# Replacements in a nanobody directed at a bacterial HEPN domain protein

The target is a bacterial HEPN domain-containing protein, and the sequence used may represent one domain of it.

Target sequence: MKIEEHIQYWIASADDDLDTAEKLFAAEKFDWCLFLGHLVLEKALKAHFVKDSNNQMPPRTHNLLKLAEKTRVPLNEELSLFLDEVSDFNLEVRYPQYKKDFQKKCTREFCEGKFIRIKEHYQWLKSLITSGA

Starting nanobody: QWQLVESGGGLVQAGGSLRLSCTASGFTVSDAIMGWYRQTAGNEREWVALIYTGGVTAYADSVKGRFTISRDNAKNTVYLQMNSLKPEDTAVYYCTAIGFGEDEGPVRYWGQGTPVTVSS

Modelled complex:
């Protein structure tokens, strides 16, 4: 697979997942919305990994900060803390002993705030890909 | 390994009906969010319908009232009943699943698609 096709595979896949996350939010499935928001950022960072590693296969990790550290994406403290927080959404939905507590925590207000930030960071990550950097 | 196989596509006259099927292997359809998207020659996939793990359904406005998504857990199969078909429903229809991988976090899978053509 050519590098450009490999990058676009991850971006197109992330766009599809974002579309589904929007539908989950509209259906008030807030825990699943945030779960998929994690996957959106993961795939965007995998696109950056492919670009920055000259077409190597991305690592099989769900830890967003560890993945971002393997890219040239600029990291600051705010983004680093957010990536760690979003990575925890996956763990809280994945494991049954945390799932019910996470569902109660996932009010509309909580989810909307996190989802807006996920979308803003995703659009920024995507803009870095298209700018040729 | 997760697999999704669509069937039931074909040619149909406007106003007609088709039922699409999506049979899953490697996972149980009731443990995942299942759905249908469609894609025309314009290269954008368009959401059609979703069925959530608890059985609640959601539809795109363009198909609401005409299409019904349903699930048969015994056959591990999801259906899209398409009624009152219009030429603008012409597309390749893709089944999709969202759930947990055994050794990974969230995963999304797509079928290979089944073409539907609605003639005027």
């Amino acid at each position: 697979m050519k590098i450009e096709e490999h990058i676009q595979y991850w971006i197109a896949s992330a766009d599809d997942d974002l579309d589904t996350a929007e539908k989950l939010f509209a259906a008030e499935k807030f825990d699943w919305c945030l779960f998929l928001g994690h996957l959106v950022l993961e795939k965007a960072l995998k696109a950056h990994f492919v670009k920055d590693s000259n077409n190597q296969m991305p690592p099989r990790t769900h830890n967003l900060l560890k993945l971002a550290e393997k890219t040239r994406v600029p990291l600051n403290e705010e983004l680093s803390l957010f990536l760690d927080e979003v990575s925890d959404f996956n763990l809280e939905v994945r494991y049954p002993q945390y799932k019910k507590d996470f569902q109660k925590k996932c009010t509309r207000e909580f989810c909307e705030g996190k989802f807006i930030r996920i979308k803003e960071h995703y659009q920024w990550l995507k803009s870095l890909i298209t700018s040729g950097a | 390994q997760w697999q999704l196989v669509e069937s039931g596509g074909g040619l149909v006259q406007a106003g007609g009906s088709l039922r699409l099927s999506c049979t899953a292997s490697g996972f149980t359809v009731s443990d995942a969010i299942m759905g249908w998207y469609r894609q025309t020659a314009g290269n954008e996939r368009e959401w059609v319908a979703l069925i959530y793990t608890g059985g609640v359904t959601a539809y795109a406005d363009s198909v609401k009232g005409r299409f019904t998504i349903s699930r048969d857990n015994a056959k591990n199969t999801v259906y899209l009943q398409m009624n009152s078909l219009k030429p603008e429903d012409t597309a390749v229809y893709y089944c999709t699943a969202i759930g947990f991988g055994e050794d990974e976090g969230p995963v999304r899978y797509w079928g290979q698609g089944t073409p539907v053509t609605v003639s005027s």

The site is largely helical. It includes a polar stretch with target D16, D17, D19 and T20, a hydrophobic patch formed by L24, W32, F35, L36 and L39, and further residues such as K23, K29, H62, N90, V93 and R94. Numbering is sequential along each chain and follows no antibody scheme. All structures and effects on binding are a prediction model's estimates, not measurements.

Each variant is made from, and compared with, the best design so far. All replacements are in the nanobody.

## F100M

Replacing F100 in CDR3 with methionine is computed to be unfavorable, and phenylalanine stays. Its ring lies against target F35, V93 and R94, whereas the methionine variant cannot be placed reliably on the target. A flexible chain may be a poor substitute for a broad, rigid aromatic face here.

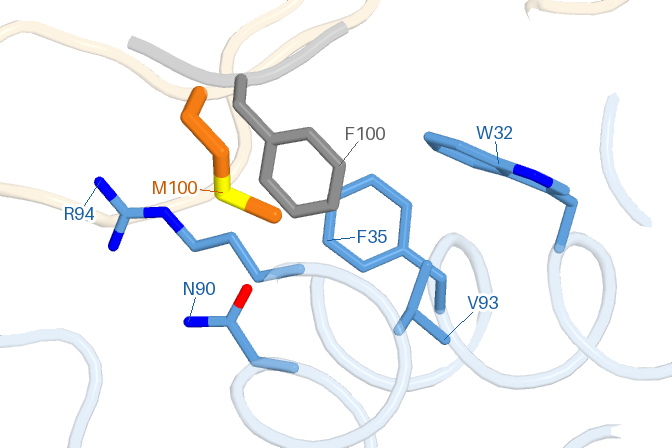
F100M beside target W32, F35, N90, V93 and R94, with the old side chain gray, the new one orange and target residues blue. Dashes in these pictures mark polar contacts in a single prediction; the text follows the consensus of the predictions, so the two can differ.

## I33V

In CDR1, I33V is computed to be favorable and is carried forward. Isoleucine touches target L24 and W32, while valine, one carbon smaller, keeps only W32. Elsewhere, nanobody I98 gains target F35, and nanobody R45 and R108 lose their polar bonds to target D16. The smaller residue may let the hydrophobic surfaces settle differently, but the contacts do not clearly explain the gain.

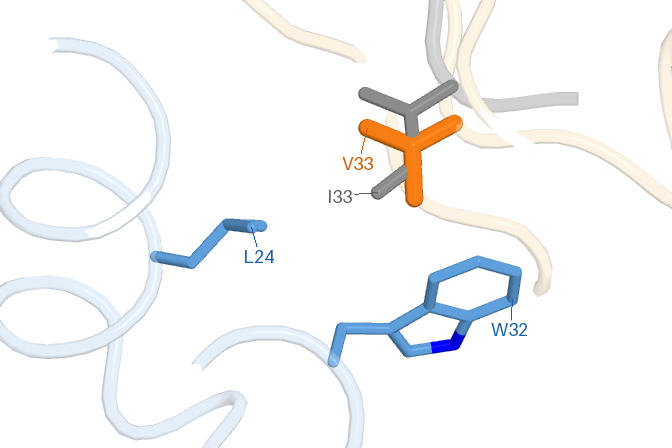
I33V with target L24 and W32.

## P106V

The CDR3 replacement P106V is computed to be favorable and joins the best design so far. Proline contacts target F35, H38, L39, H62 and N90, of which valine retains just F35. However, nanobody R45 and R108 regain their bonds to target D16, and nanobody F100 reaches target W32, while a few other packing contacts disappear. Removing proline's backbone constraint may allow a better fit of the whole loop.

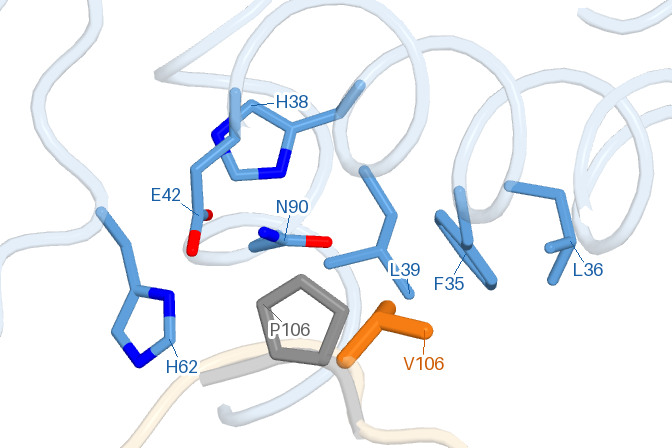
P106V among target residues including F35, H38, L39, H62 and N90.

## V106M

Methionine at the same position is computed to be about neutral, so V106 remains. The longer chain extends beyond target F35 to W32 and L36, and nanobody V33 picks up target L24. Wider hydrophobic contact does not by itself improve the prediction.

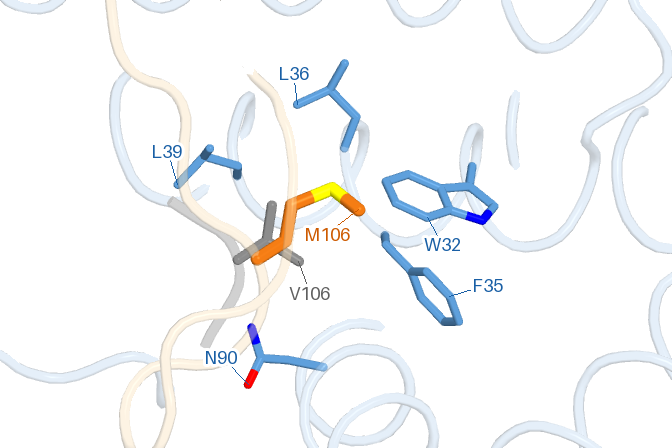
V106M near target W32, F35, L36, L39 and N90.

## V56Q

V56Q, in CDR2, is computed to be favorable and is kept. Both side chains only graze target K29, so the contacts offer no clear explanation. A polar amide may suit this lightly engaged position near a lysine better than a hydrophobic group does.

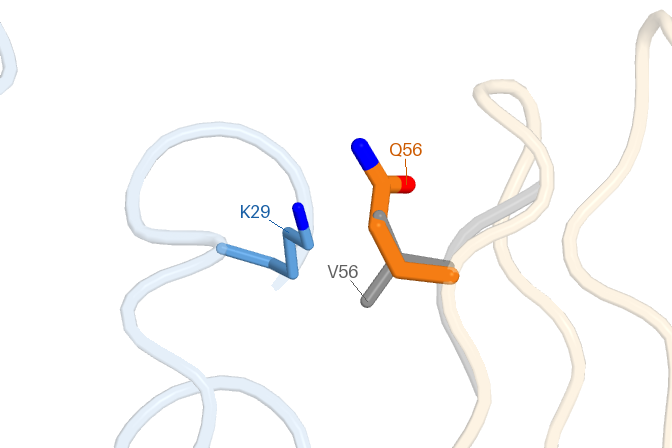
V56Q next to target K29.

## E104R

Reversing a CDR3 charge with E104R makes little computed difference and is not adopted. Glutamate both rests against target R94 and forms a salt bridge with it. Arginine keeps the packing without the bridge, suggesting that this charge pair contributes little overall.

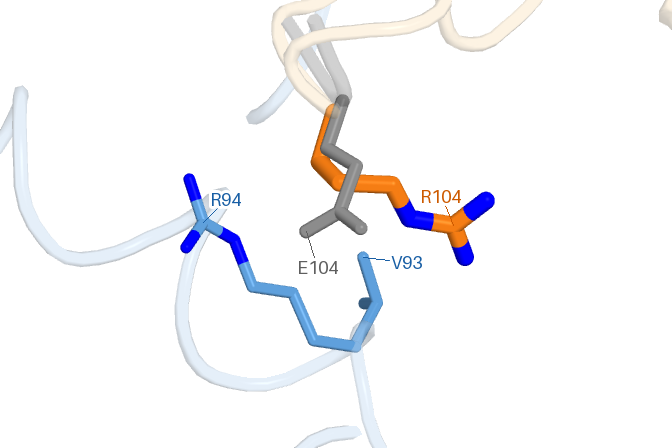
E104R with target V93 and R94.

## Y52F

The computed effect of Y52F in CDR2 is roughly neutral, and tyrosine is retained. Either ring lies against target L24, A27 and K29, so the hydroxyl appears dispensable. Added contacts nearby, including a hydrogen bond from nanobody Q56 to target K29, bring no evident benefit.

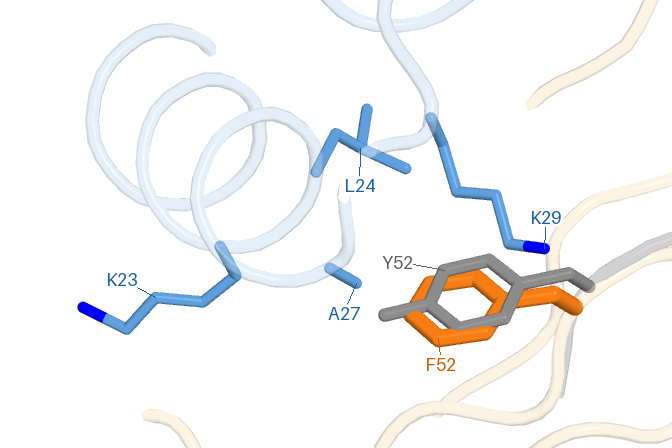
Y52F beside target K23, L24, A27 and K29.

## E104D

Shortening E104 to aspartate is computed to be neutral, leaving the best design so far unchanged. Aspartate preserves the packing and salt bridge with target R94 and adds a backbone hydrogen bond to target N90. Meanwhile nanobody L50 loses target T20, and these small differences may offset each other.

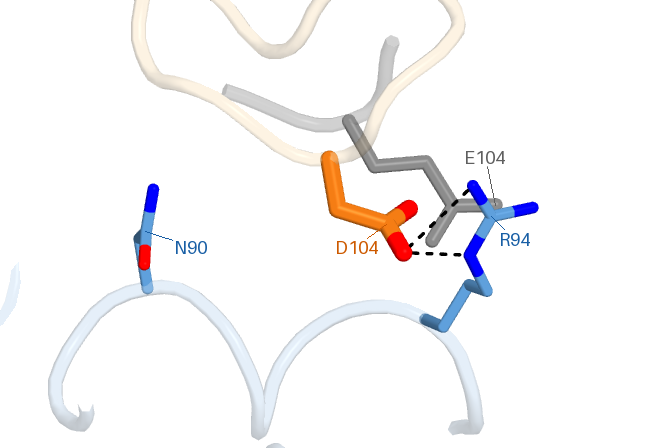
E104D with target N90 and R94.

## Y52N and I98R

Together, Y52N in CDR2 and I98R in CDR3 are computed to be strongly unfavorable, and neither is kept. Beforehand, Y52 covers target L24, A27 and K29, and I98 sits against target T20, W32 and L36. The variant adopts a different pose, with N52 meeting target L65 and E69, and R98 forming salt bridges with target D84 and D88.

Losing a ring while bringing a charge to a hydrophobic patch plausibly disrupts the original fit, although neither replacement can be blamed alone. New salt bridges in a displaced pose need not signal improvement.

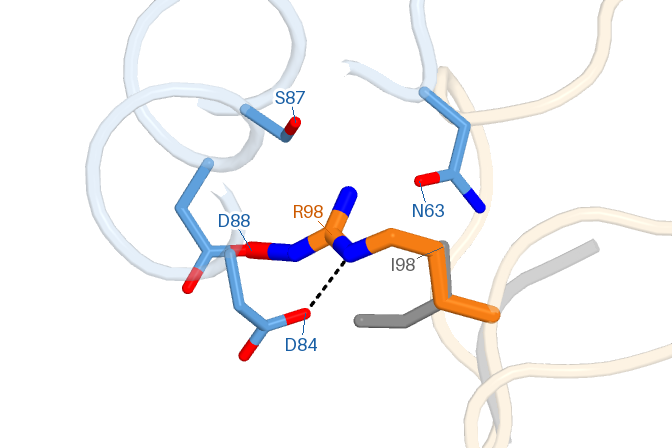
I98R, with the old nanobody laid onto the new pose, near target N63, D84, S87 and D88.

## L50I

L50I in CDR2 is computed to be strongly unfavorable, so leucine stays. Leucine rests on target T20, but no dependable arrangement of the complex emerges with isoleucine. The two are isomers, and branching closer to the backbone may crowd neighboring residues in a closely fitted space.

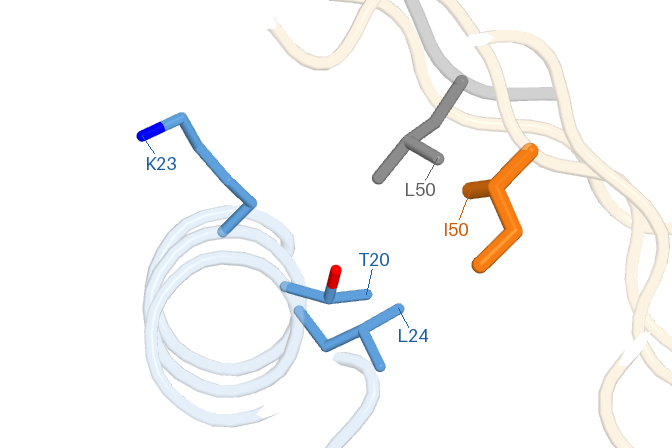
L50I near target T20, K23 and L24.

## Q56E and F100Y

Pairing Q56E in CDR2 with F100Y in CDR3 gives no appreciable computed change, and the pair is set aside. E56 turns a glancing contact with target K29 into a salt bridge. Y100 keeps the ring's contacts with target W32, F35 and V93 and adds a hydrogen bond to target K99.

Nanobody E44, however, comes near the like-charged target D15. That repulsion, or the cost of stripping water from polar groups, could cancel the gains. The separate effects of the two replacements are unknown.

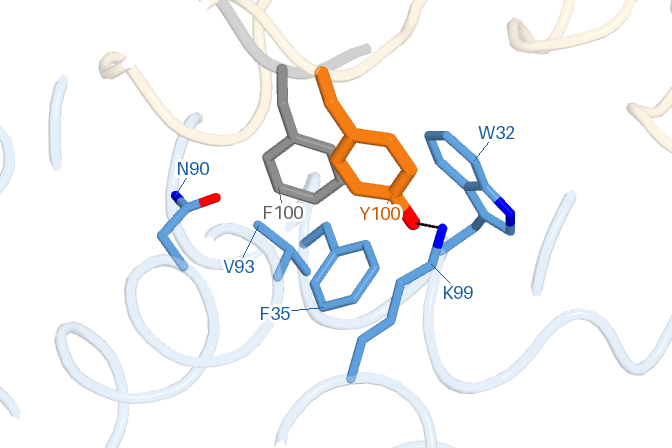
F100Y among target W32, F35, N90, V93 and K99.

## E104G

Removing the side chain through E104G is computed to be about neutral and is not carried forward. Glycine gives up the packing and salt bridge with target R94, only brushing it and N90. As with arginine, the acidic group appears unnecessary.

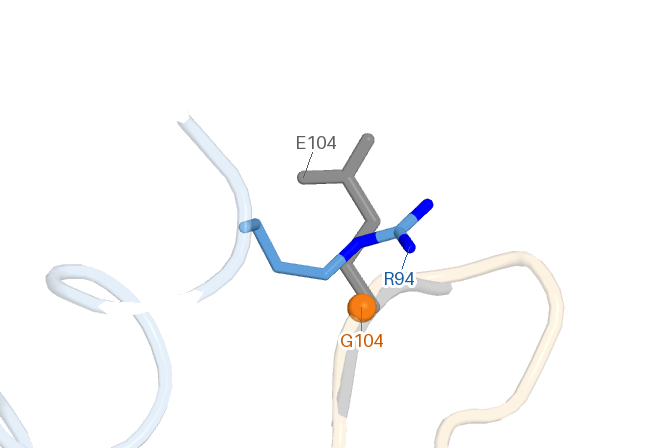
E104G beside target R94.

## A58T and E104Y

The combination of A58T in CDR2 and E104Y in CDR3 is computed to be favorable and becomes the best design so far. Alanine has no consistent target contact, while threonine lightly touches target A27. Y104 trades the salt bridge for a backbone hydrogen bond to target N90 and still lies against R94.

Nanobody V33 and L50 also gain target L24 and K23, respectively, and nanobody Q56 forms a hydrogen bond to target K29. Aromatic rings can pair well with arginine, but either replacement, or both, could be responsible.

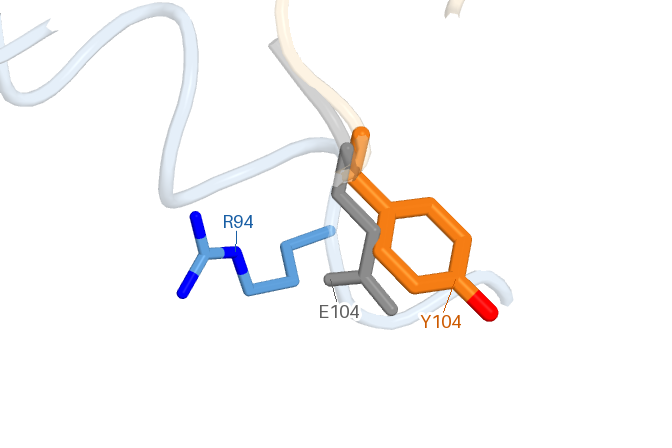
E104Y beside target R94.

## V107M

For V107M in CDR3, the computed outcome is essentially unchanged, and valine remains. Valine skims target L39, and methionine skims both L39 and H62, while nanobody L50 and V106 each lose a packing contact. The position seems peripheral enough to accept either residue.

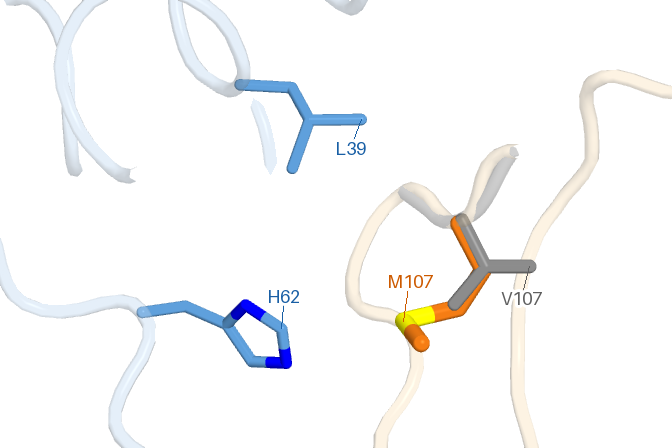
V107M with target L39 and H62.

## D31W

The CDR1 replacement D31W is computed to be strongly unfavorable and is discarded. Both residues make only marginal contact with target W32. With tryptophan, however, nanobody V33 loses target L24, and nanobody L50 loses target T20 and K23. The bulky ring or the missing charge may shift the loop and loosen the neighboring interface.

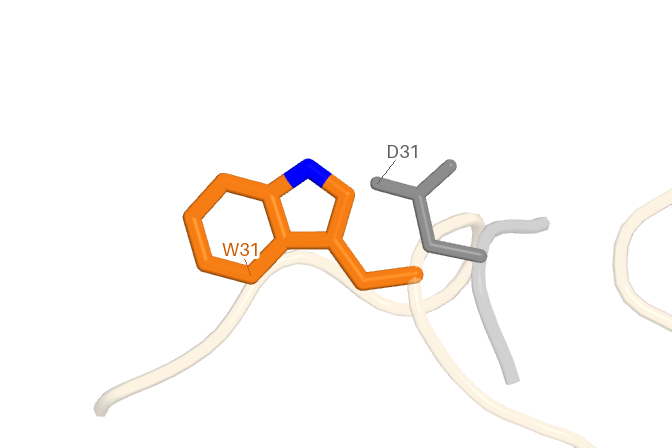
D31W, with no target residue close enough to be drawn.

## The final design and what the predictions favor

The best design overall carries I33V, V56Q, A58T, E104Y and P106V, and is computed to be far more favorable than the start, with a confidently predicted interface.

Final nanobody: QWQLVESGGGLVQAGGSLRLSCTASGFTVSDAVMGWYRQTAGNEREWVALIYTGGQTTYADSVKGRFTISRDNAKNTVYLQMNSLKPEDTAVYYCTAIGFGEDYGVVRYWGQGTPVTVSS

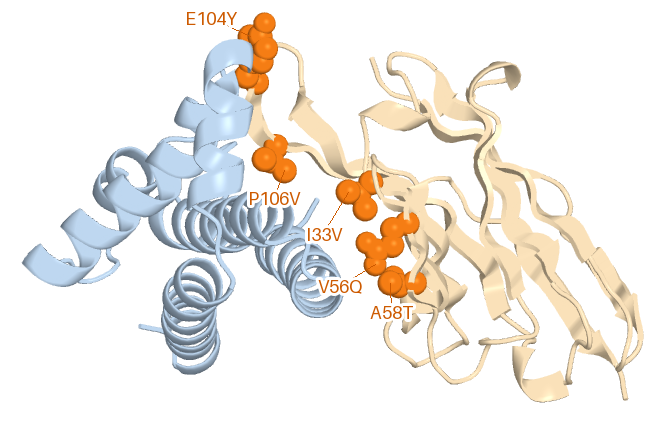
The final complex, with the target pale blue, the nanobody pale orange and side chains that differ from the start as orange spheres.

The predictions favor closely fitted hydrophobic residues over the target surface around L24, W32, F35, L36 and L39. In the nanobody, this means aromatic rings at 52 and 100, leucine at 50, valine at 33, a nonpolar residue such as isoleucine at 98, and valine or methionine rather than proline at 106.

Polar contacts flank this core. Nanobody R45 and R108 pair with target D16 and D17, nanobody Y37 bonds to target D19 and T20, and nanobody D103 bonds to target H62, although no variant tests these positions. Near target K29, glutamine is preferred to valine at 56. Position 104 tolerates either charge or none, and tyrosine there is favored in combination with T58.

The predictions argue against methionine at 100, isoleucine at 50, tryptophan at 31, and making 52 and 98 polar or charged together. They favor preserving the shape of the hydrophobic core over simply adding contacts or salt bridges.